The binder covered a patch of β-strands and adjoining loops on a cyclase from Labedella. This surface offered an exposed stretch of backbone, a group of hydrophobic side chains and several arginines, and the binder, a helical miniprotein of 87 residues, met it with its first helix and the following loop.

Target sequence: MTVRLHLETVLPVPPGVAFDLARDLDAHLASMRSSGERIVAGRTGGLIGAGEFVAWRARHLGLPFTLMSRITAFEEGEMFVDEEIAGPFRSLRHEHRFSGHPDGCLMTDHIVFQAPFGPMGRVAERFVLERYMRELIEERNRHLVGAARESRSFLSGTSAQP

Starting binder: MTKEERLEKVLFVLAQIVEALGVDVVFPADNAEKMSDEELKELILKAIDKVLELVAENPENVEPEALEMVKQVKEEKERLKKELEEQ

Modelled complex:
């Protein structure tokens, strides 16, 4: 069975800034400290780009996971897609889009995944996984809003310098 | 299997081995998309050799599941060495 998630978040920065924040591996590591998430292979930090891959090690729902993802589509300042190339899911595709908004940037997350084979793929466990994934992305997005506010504050401070 | 898929598959297995050993190791592959086939094979060989050294240094931590993965990477090492010799 396939699970589809759609989330929308307003970031108080221009779309180009939001785009770079969303692909910043160092910002992602900072946002996921409660899960113990760390890079174990691939690109080691900075702004991940087209064709690059990264492997994450983390604990989710009390279980250790390694998820290796590649950037499979990339339109500078507008969108990128990461897809699981090795990991716990049968498939996972995460599309990120960035567009203008009166308050800065509208960031859209489209996540499509198929649950793991075996007991984790049962219908009841799929609903738990869907909720957990939504909460995880919502937490990541709250962190991005905070990072965007910090970036905007620096820009405003620079513009309003004494 | 593409050269990129081979790199990714091997690094994933190596990450699983070091996790089973309880050792924190990162396998960098920055700029891998710009590497030649020979450069990628050398990168993979270096990563395998690093892990095999760690396995030899931590023999009591090698569980049966990890032994199968170690066997897999040893076999991959021999395939890569043959390929580099054949050029």
């Amino acid at each position: 069975m396939t699970v589809r998630l759609h989330l929308e978040t307003v970031l108080p920065v221009p779309p180009g800034v939001a785009f770079d924040l969303a692909r910043d591996l160092d910002a992602h590591l900072a946002s996921m400290r409660s899960s113990g998430e760390r890079i174990v292979a691939g690109r080691t930090g900075g702004l991940i780009g087209a064709g690059e891959f990264v492997a994450w090690r983390a604990r989710h729902l009390g279980l250790p996971f390694t998820l290796m993802s590649r950037i499979t589509a990339f339109e500078e300042g507008e969108m990128f897609v990461d897809e699981e190339i090795a990991g716990p899911f049968r498939s996972l595709r995460h599309e990120h889009r960035f567009s203008g908004h009166p308050d800065g940037c509208l960031m859209t997350d489209h996540i499509v995944f198929q649950a793991p084979f075996g007991p984790m793929g049962r219908v009841a466990e799929r609903f738990v996984l869907e909720r957990y994934m939504r909460e995880l992305i919502e937490e990541r997005n709250r962190h991005l809003v905070g990072a965007a506010r910090e970036s905007r504050s620096f820009l405003s401070g620079t513009s309003a310098q004494p | 299997m593409t050269k990129e898929e081979r790199l990714e598959k091997v690094l994933f297995v190596l990450a699983q081995i070091v996790e089973a050993l309880g050792v924190d190791v990162v396998f960098p592959a920055d700029n891998a998309e710009k590497m030649s086939d020979e450069e990628l094979k050398e990168l993979i060989l270096k990563a395998i050799d690093k892990v095999l050294e760690l396995v030899a240094e931590n023999p009591e931590n090698v569980e049966p599941e990890a032994l199968e993965m170690v066997k897999q990477v040893k076999e991959e090492k021999e395939r890569l060495k043959k390929e580099l010799e054949e050029q």

All structures and outcomes described here were predicted by computation, and none came from an experiment. Each mutant was compared with its parent, the best design up to that point.

The first mutant carried Glu4Lys, a charge reversal in the binder's first helix, where the glutamate had no lasting contact with the target. Predicted affinity increased, and the mutant became the parent. The lysine made no lasting contact either. Binder Asp30 settled against target Thr44, while binder Leu7, Glu8 and Leu11 each lost some packing, shifts that did not readily explain the gain.

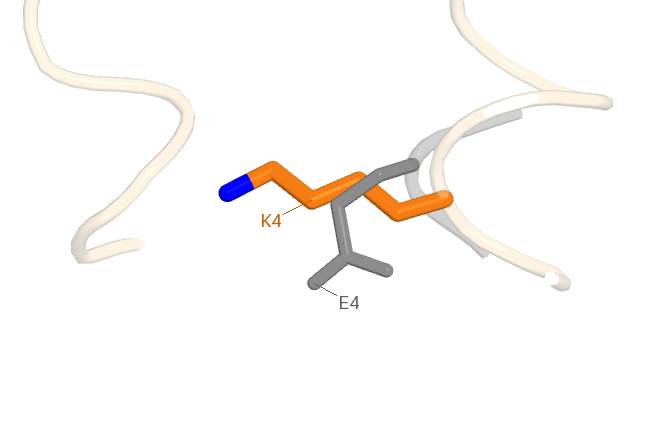
Glu4Lys is shown with the old side chain in gray and the new in orange; target residues, blue in other close-ups, are too distant to appear. In every panel, a dashed line is a polar contact in that particular model; a bond that most other predictions lack is treated as absent in the text.

Glu5Thr, Ala29Ser and Leu84Ala were tried together. Binder Glu5 had formed a salt bridge with target Arg70, while Leu84, in the third helix, had no regular partner on the target. Ala29, in the loop, had shared a backbone hydrogen bond with target Gly42 and rested against Gly42 and Phe53. By the model, this mutant was far less likely to bind, and it had no reliable placement. A hydroxyl may have been unwelcome in the snug site of Ala29, but the substitutions could not be judged separately.

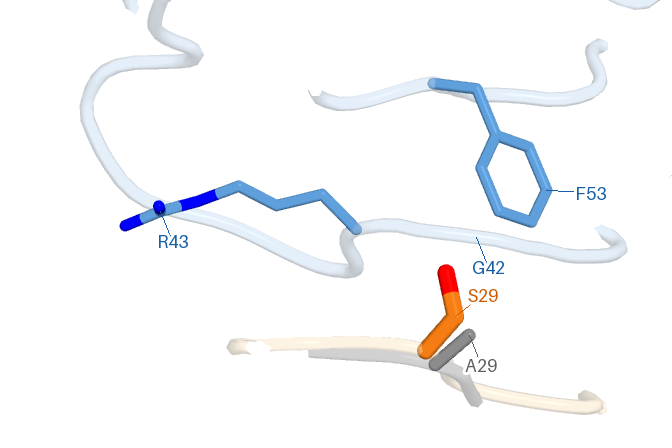
Ala29Ser is shown with target Gly42, Arg43 and Phe53.

Leu40Phe replaced a leucine in the binder's second helix that had not engaged the target. The modelled interaction became stronger, and the substitution was kept. The new ring reached target Phe53, suggesting that a larger, aromatic side chain bridged a gap that leucine had left open.

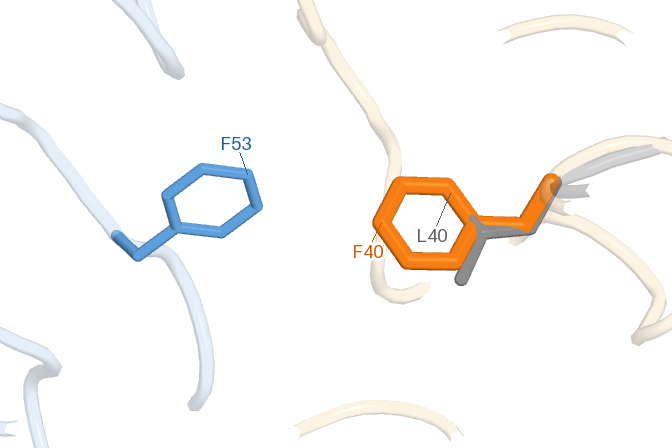
Leu40Phe is shown with target Phe53.

The next mutant combined Glu5Asp, Leu11Pro and Glu33Met. In the parent, Glu5 paired with target Arg70, Leu11 lay against target Phe53, and the loop residue Glu33 touched target Gly51. Predicted affinity fell sharply, and no dependable bound arrangement emerged. Proline was the likeliest cause, since it lacks the amide hydrogen needed within a helix, although it was not tested alone.

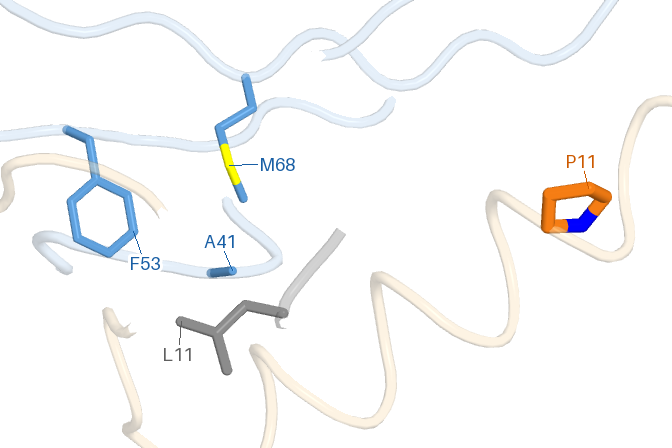
Leu11Pro, superimposed on the parent's pose, is shown with target Ala41, Phe53 and Met68.

Lys9Glu reversed the charge of a first-helix residue that only grazed target Ile85 and Ala86. The modelled interaction weakened greatly. The glutamate found no stable partner, and contacts disappeared elsewhere: binder Ala15 with target Val40, binder Gln16 with target Arg57, and binder Asp30 with target Thr44. The altered charge may have shifted how the binder sat.

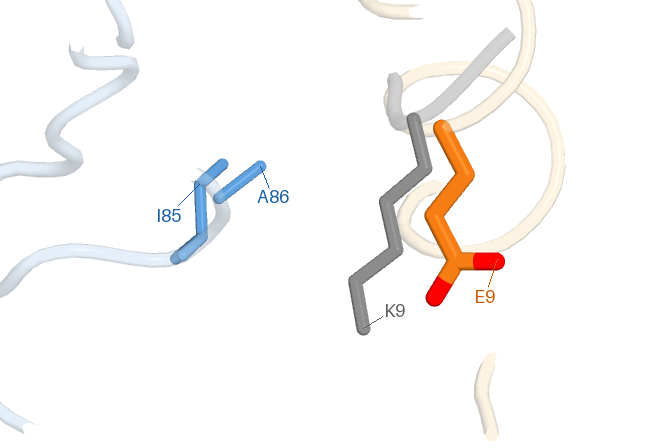
Lys9Glu is shown with target Ile85 and Ala86.

In the binder's loop, Phe27Trp changed a residue that leaned on target Ala41 and made main-chain hydrogen bonds to target Val40 and Gly42. The model rated this mutant much less likely to bind and could not place it with confidence. The larger indole probably could not be accommodated while the two backbones stayed paired.

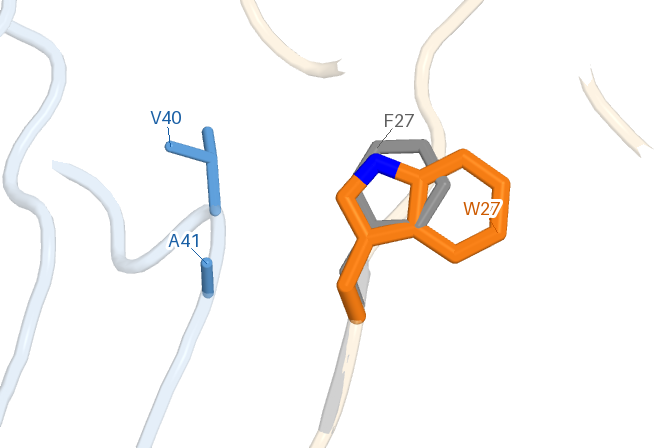
Phe27Trp is shown with target Val40 and Ala41.

Glu33His exchanged the loop glutamate that rested on target Gly51. Predicted affinity was essentially unchanged, and the parent was retained. The histidine lay against target Glu52 instead, apparently trading one peripheral contact for another of similar worth.

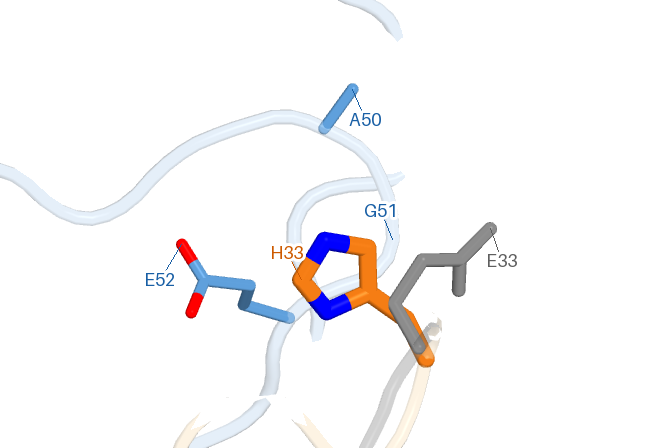
Glu33His is shown with target Ala50, Gly51 and Glu52.

Ala32Val enlarged the neighboring binder residue, which had only brushed target Phe53. The modelled interaction held about level, so the substitution was not adopted. Valine made fuller contact with the ring, but this added packing brought no evident benefit.

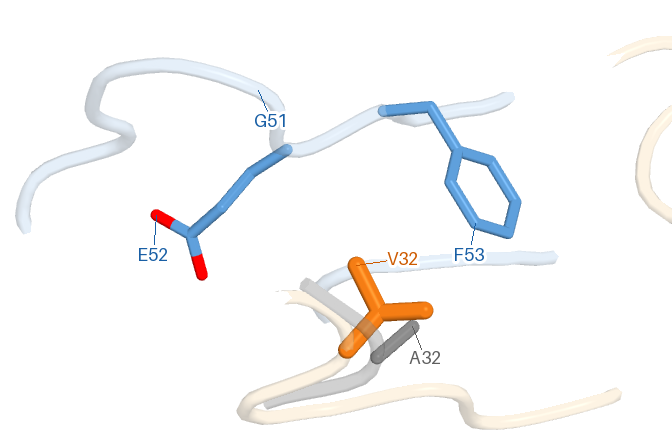
Ala32Val is shown with target Gly51, Glu52 and Phe53.

Pro28Gln removed a loop proline that sat against target Thr44. Predicted affinity decreased. Glutamine still touched Thr44, but binder Asp30 shifted its packing from that threonine to target Arg43. Because proline restricts the backbone, its loss plausibly loosened the loop.

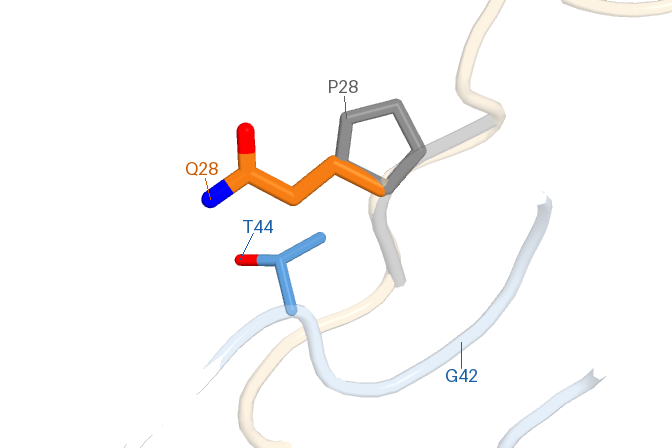
Pro28Gln is shown with target Gly42 and Thr44.

Lys9Phe put an aromatic ring in place of the lysine at the fringe of target Ile85 and Ala86. A large drop in predicted affinity followed, even though the ring came to rest on Ala86. The contacts did not explain this. Since glutamate had also fared badly here, the lysine's positive charge may have mattered more than its packing.

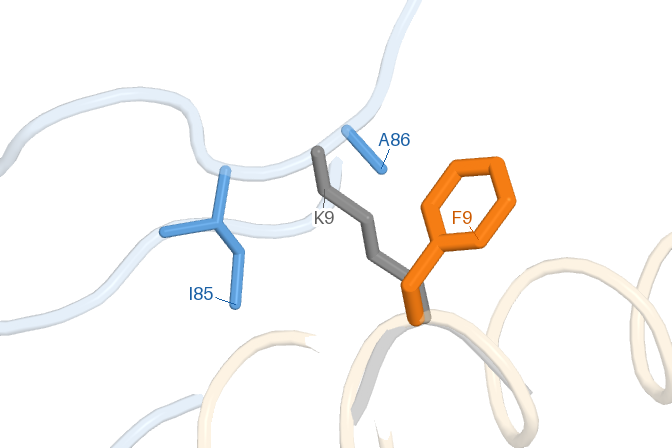
Lys9Phe is shown with target Ile85 and Ala86.

With Pro28Thr, the proline beside target Thr44 gave way to a β-branched residue. The modelled interaction became much weaker. As with glutamine, the new side chain kept the contact with Thr44 while binder Asp30 lost its packing there. Both results suggested that proline served by shaping the loop for its neighbors.

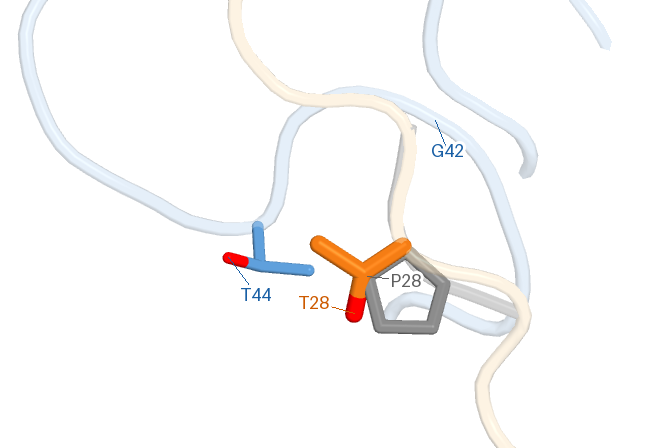
Pro28Thr is shown with target Gly42 and Thr44.

Phe27Met introduced a flexible side chain where the binder covered target Ala41 and paired with the backbone of Val40 and Gly42. Binding became far less likely in the model, which gave no trustworthy pose. Methionine can make the same backbone bonds in principle, so this result and that of tryptophan pointed to a need for the size and shape of the phenyl ring.

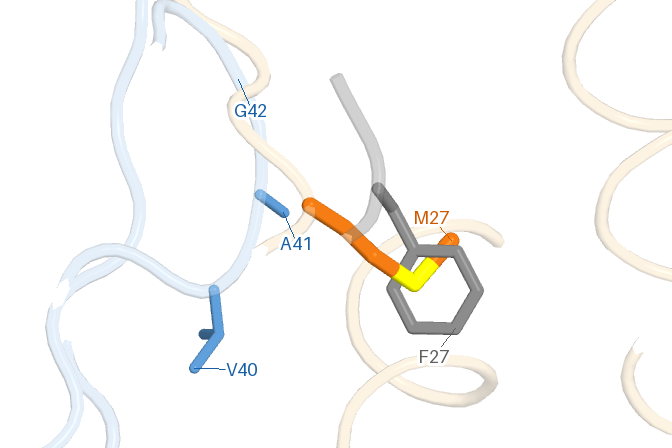
Phe27Met, superimposed on the parent's pose, is shown with target Val40, Ala41 and Gly42.

Glu5Thr was then tried alone, removing the glutamate that lay along target Arg70 and formed a salt bridge with it. Predicted affinity stayed about the same, and the parent remained. Threonine hydrogen-bonded to the arginine, which apparently compensated. This shifted suspicion for the earlier triple mutant's loss toward Ala29Ser or Leu84Ala.

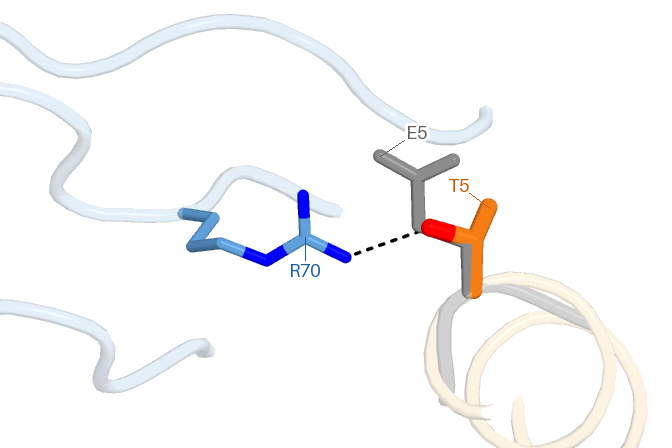
Glu5Thr is shown with target Arg70.

One helical turn along, Glu8Leu replaced another binder glutamate paired with target Arg70, one that also contacted target Phe53 and Ile85. The modelled interaction weakened. Leucine preserved the hydrophobic contacts but could not form the salt bridge. Binder Glu5 lost its own bridge to Arg70, and binder Ala15 and Pro28 lost packing. New contacts, from binder Glu33 to Arg70 and binder Lys9 to Ile85, seemingly fell short of replacing them.

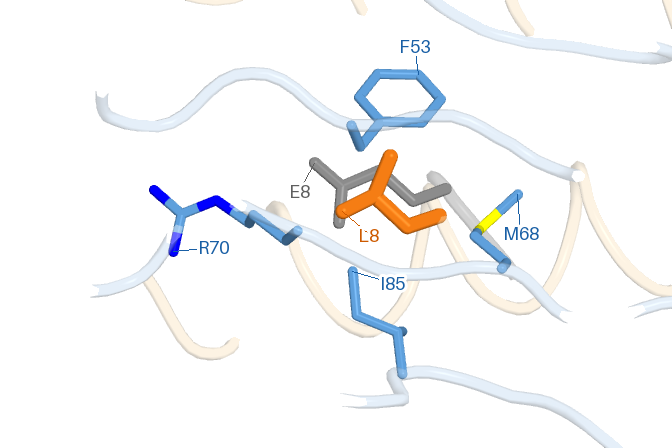
Glu8Leu is shown with target Phe53, Met68, Arg70 and Ile85.

Val26Met lengthened a binder loop residue that touched target Val40. There was no appreciable change in predicted affinity, and valine was kept. Methionine also reached target Ile39 and Thr44, but the cost of ordering a flexible chain may have offset the wider contact.

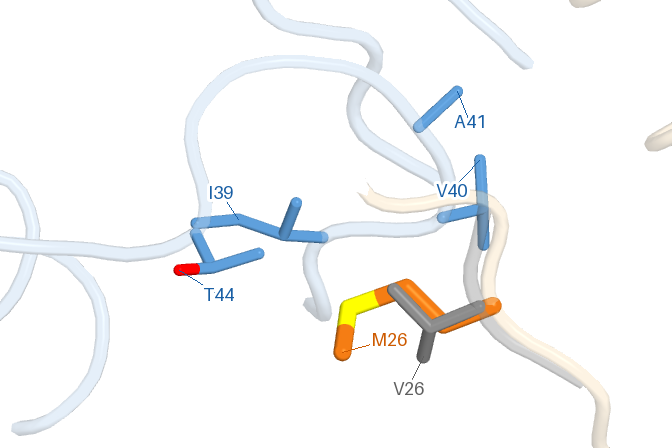
Val26Met is shown with target Ile39, Val40, Ala41 and Thr44.

Another mutant joined Lys9Phe, Phe27Tyr and Glu65Pro. Binder Lys9 had skimmed target Ile85 and Ala86, Phe27 had lain along target Val40 to Gly42, and Glu65, in the third helix, had made no persistent contact. Predicted affinity decreased steeply, and the binder's position became uncertain. Lys9Phe had been very damaging alone, so the effects of the tyrosine and the helical proline could not be resolved.

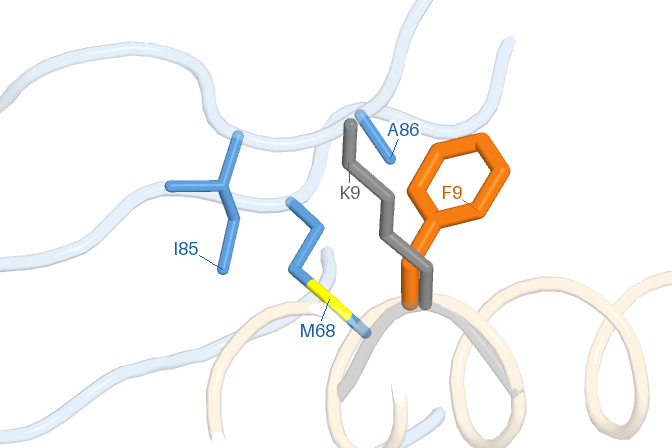
Lys9Phe, superimposed on the parent's pose, is shown with target Met68, Ile85 and Ala86.

Phe12Tyr, Glu33Pro and Leu80Ile were also introduced together. Binder Phe12, in the first helix, had spread over target Thr66, Met68, Ala86 and Gly87. Glu33 had touched target Gly51, and Leu80, in the third helix, had no steady partner on the target. The modelled interaction grew stronger, and all three were carried forward. Tyrosine kept the same neighbors, proline contacted target Gly51 and Glu52, and isoleucine remained unengaged, while binder Ala32 closed onto target Phe53. A stiffer loop or a more polar ring edge might have helped, but no single substitution could be credited.

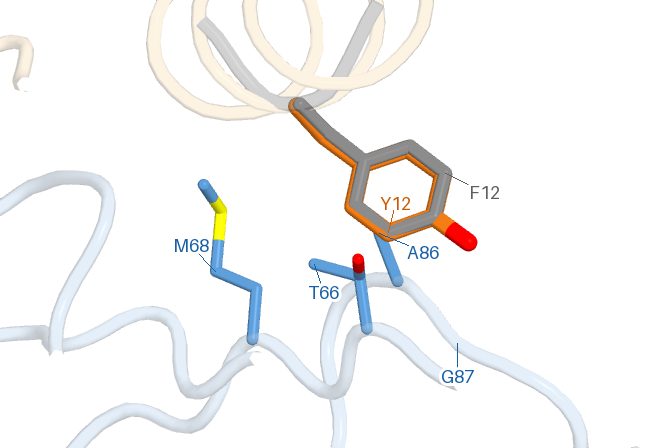
Phe12Tyr is shown with target Thr66, Met68, Ala86 and Gly87.

This mutant was the best design overall, differing from the start by Glu4Lys, Phe12Tyr, Glu33Pro, Leu40Phe and Leu80Ile. Its predicted affinity was far higher than that of the starting binder, and its interface was modelled with confidence.

Final binder: MTKKERLEKVLYVLAQIVEALGVDVVFPADNAPKMSDEEFKELILKAIDKVLELVAENPENVEPEALEMVKQVKEEKERIKKELEEQ

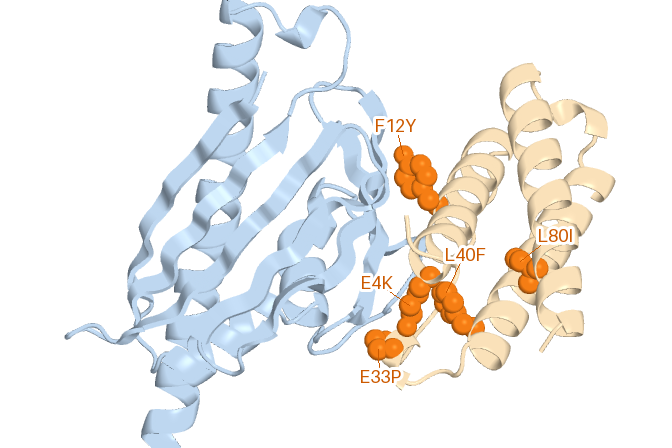
The final complex is shown with the target in pale blue, the binder in pale orange and the side chains that differ from the start as orange spheres.

The predictions favored a binder that surrounded target Phe53 with nonpolar groups, from Leu11, Ala29, Ala32 and an aromatic residue at position 40, and that laid another ring, at position 12, over target Met68 and its neighbors. Polar binder residues answered the target's arginines: Glu19 and Asp24 met Arg38, Glu19 and Gln16 met Arg57, and Glu5 and Glu8 met Arg70. Position 8 preferred glutamate to leucine, whereas a hydrogen-bonding threonine sufficed at position 5. Lysine was favored at binder positions 4 and 9 despite little direct contact.

In the binder's loop, the predictions favored backbone pairing with target Val40 and Gly42, supported by Phe27, Pro28 and probably Ala29, with Asp30 bonded to target Thr44. Positions 26, 32 and 33 tolerated change, although extra contact alone did not raise predicted affinity. The changes to avoid were replacing the phenyl ring at 27, the proline at 28 or the lysine at 9, removing the charge at 8 and, most likely, putting proline within the contact helix.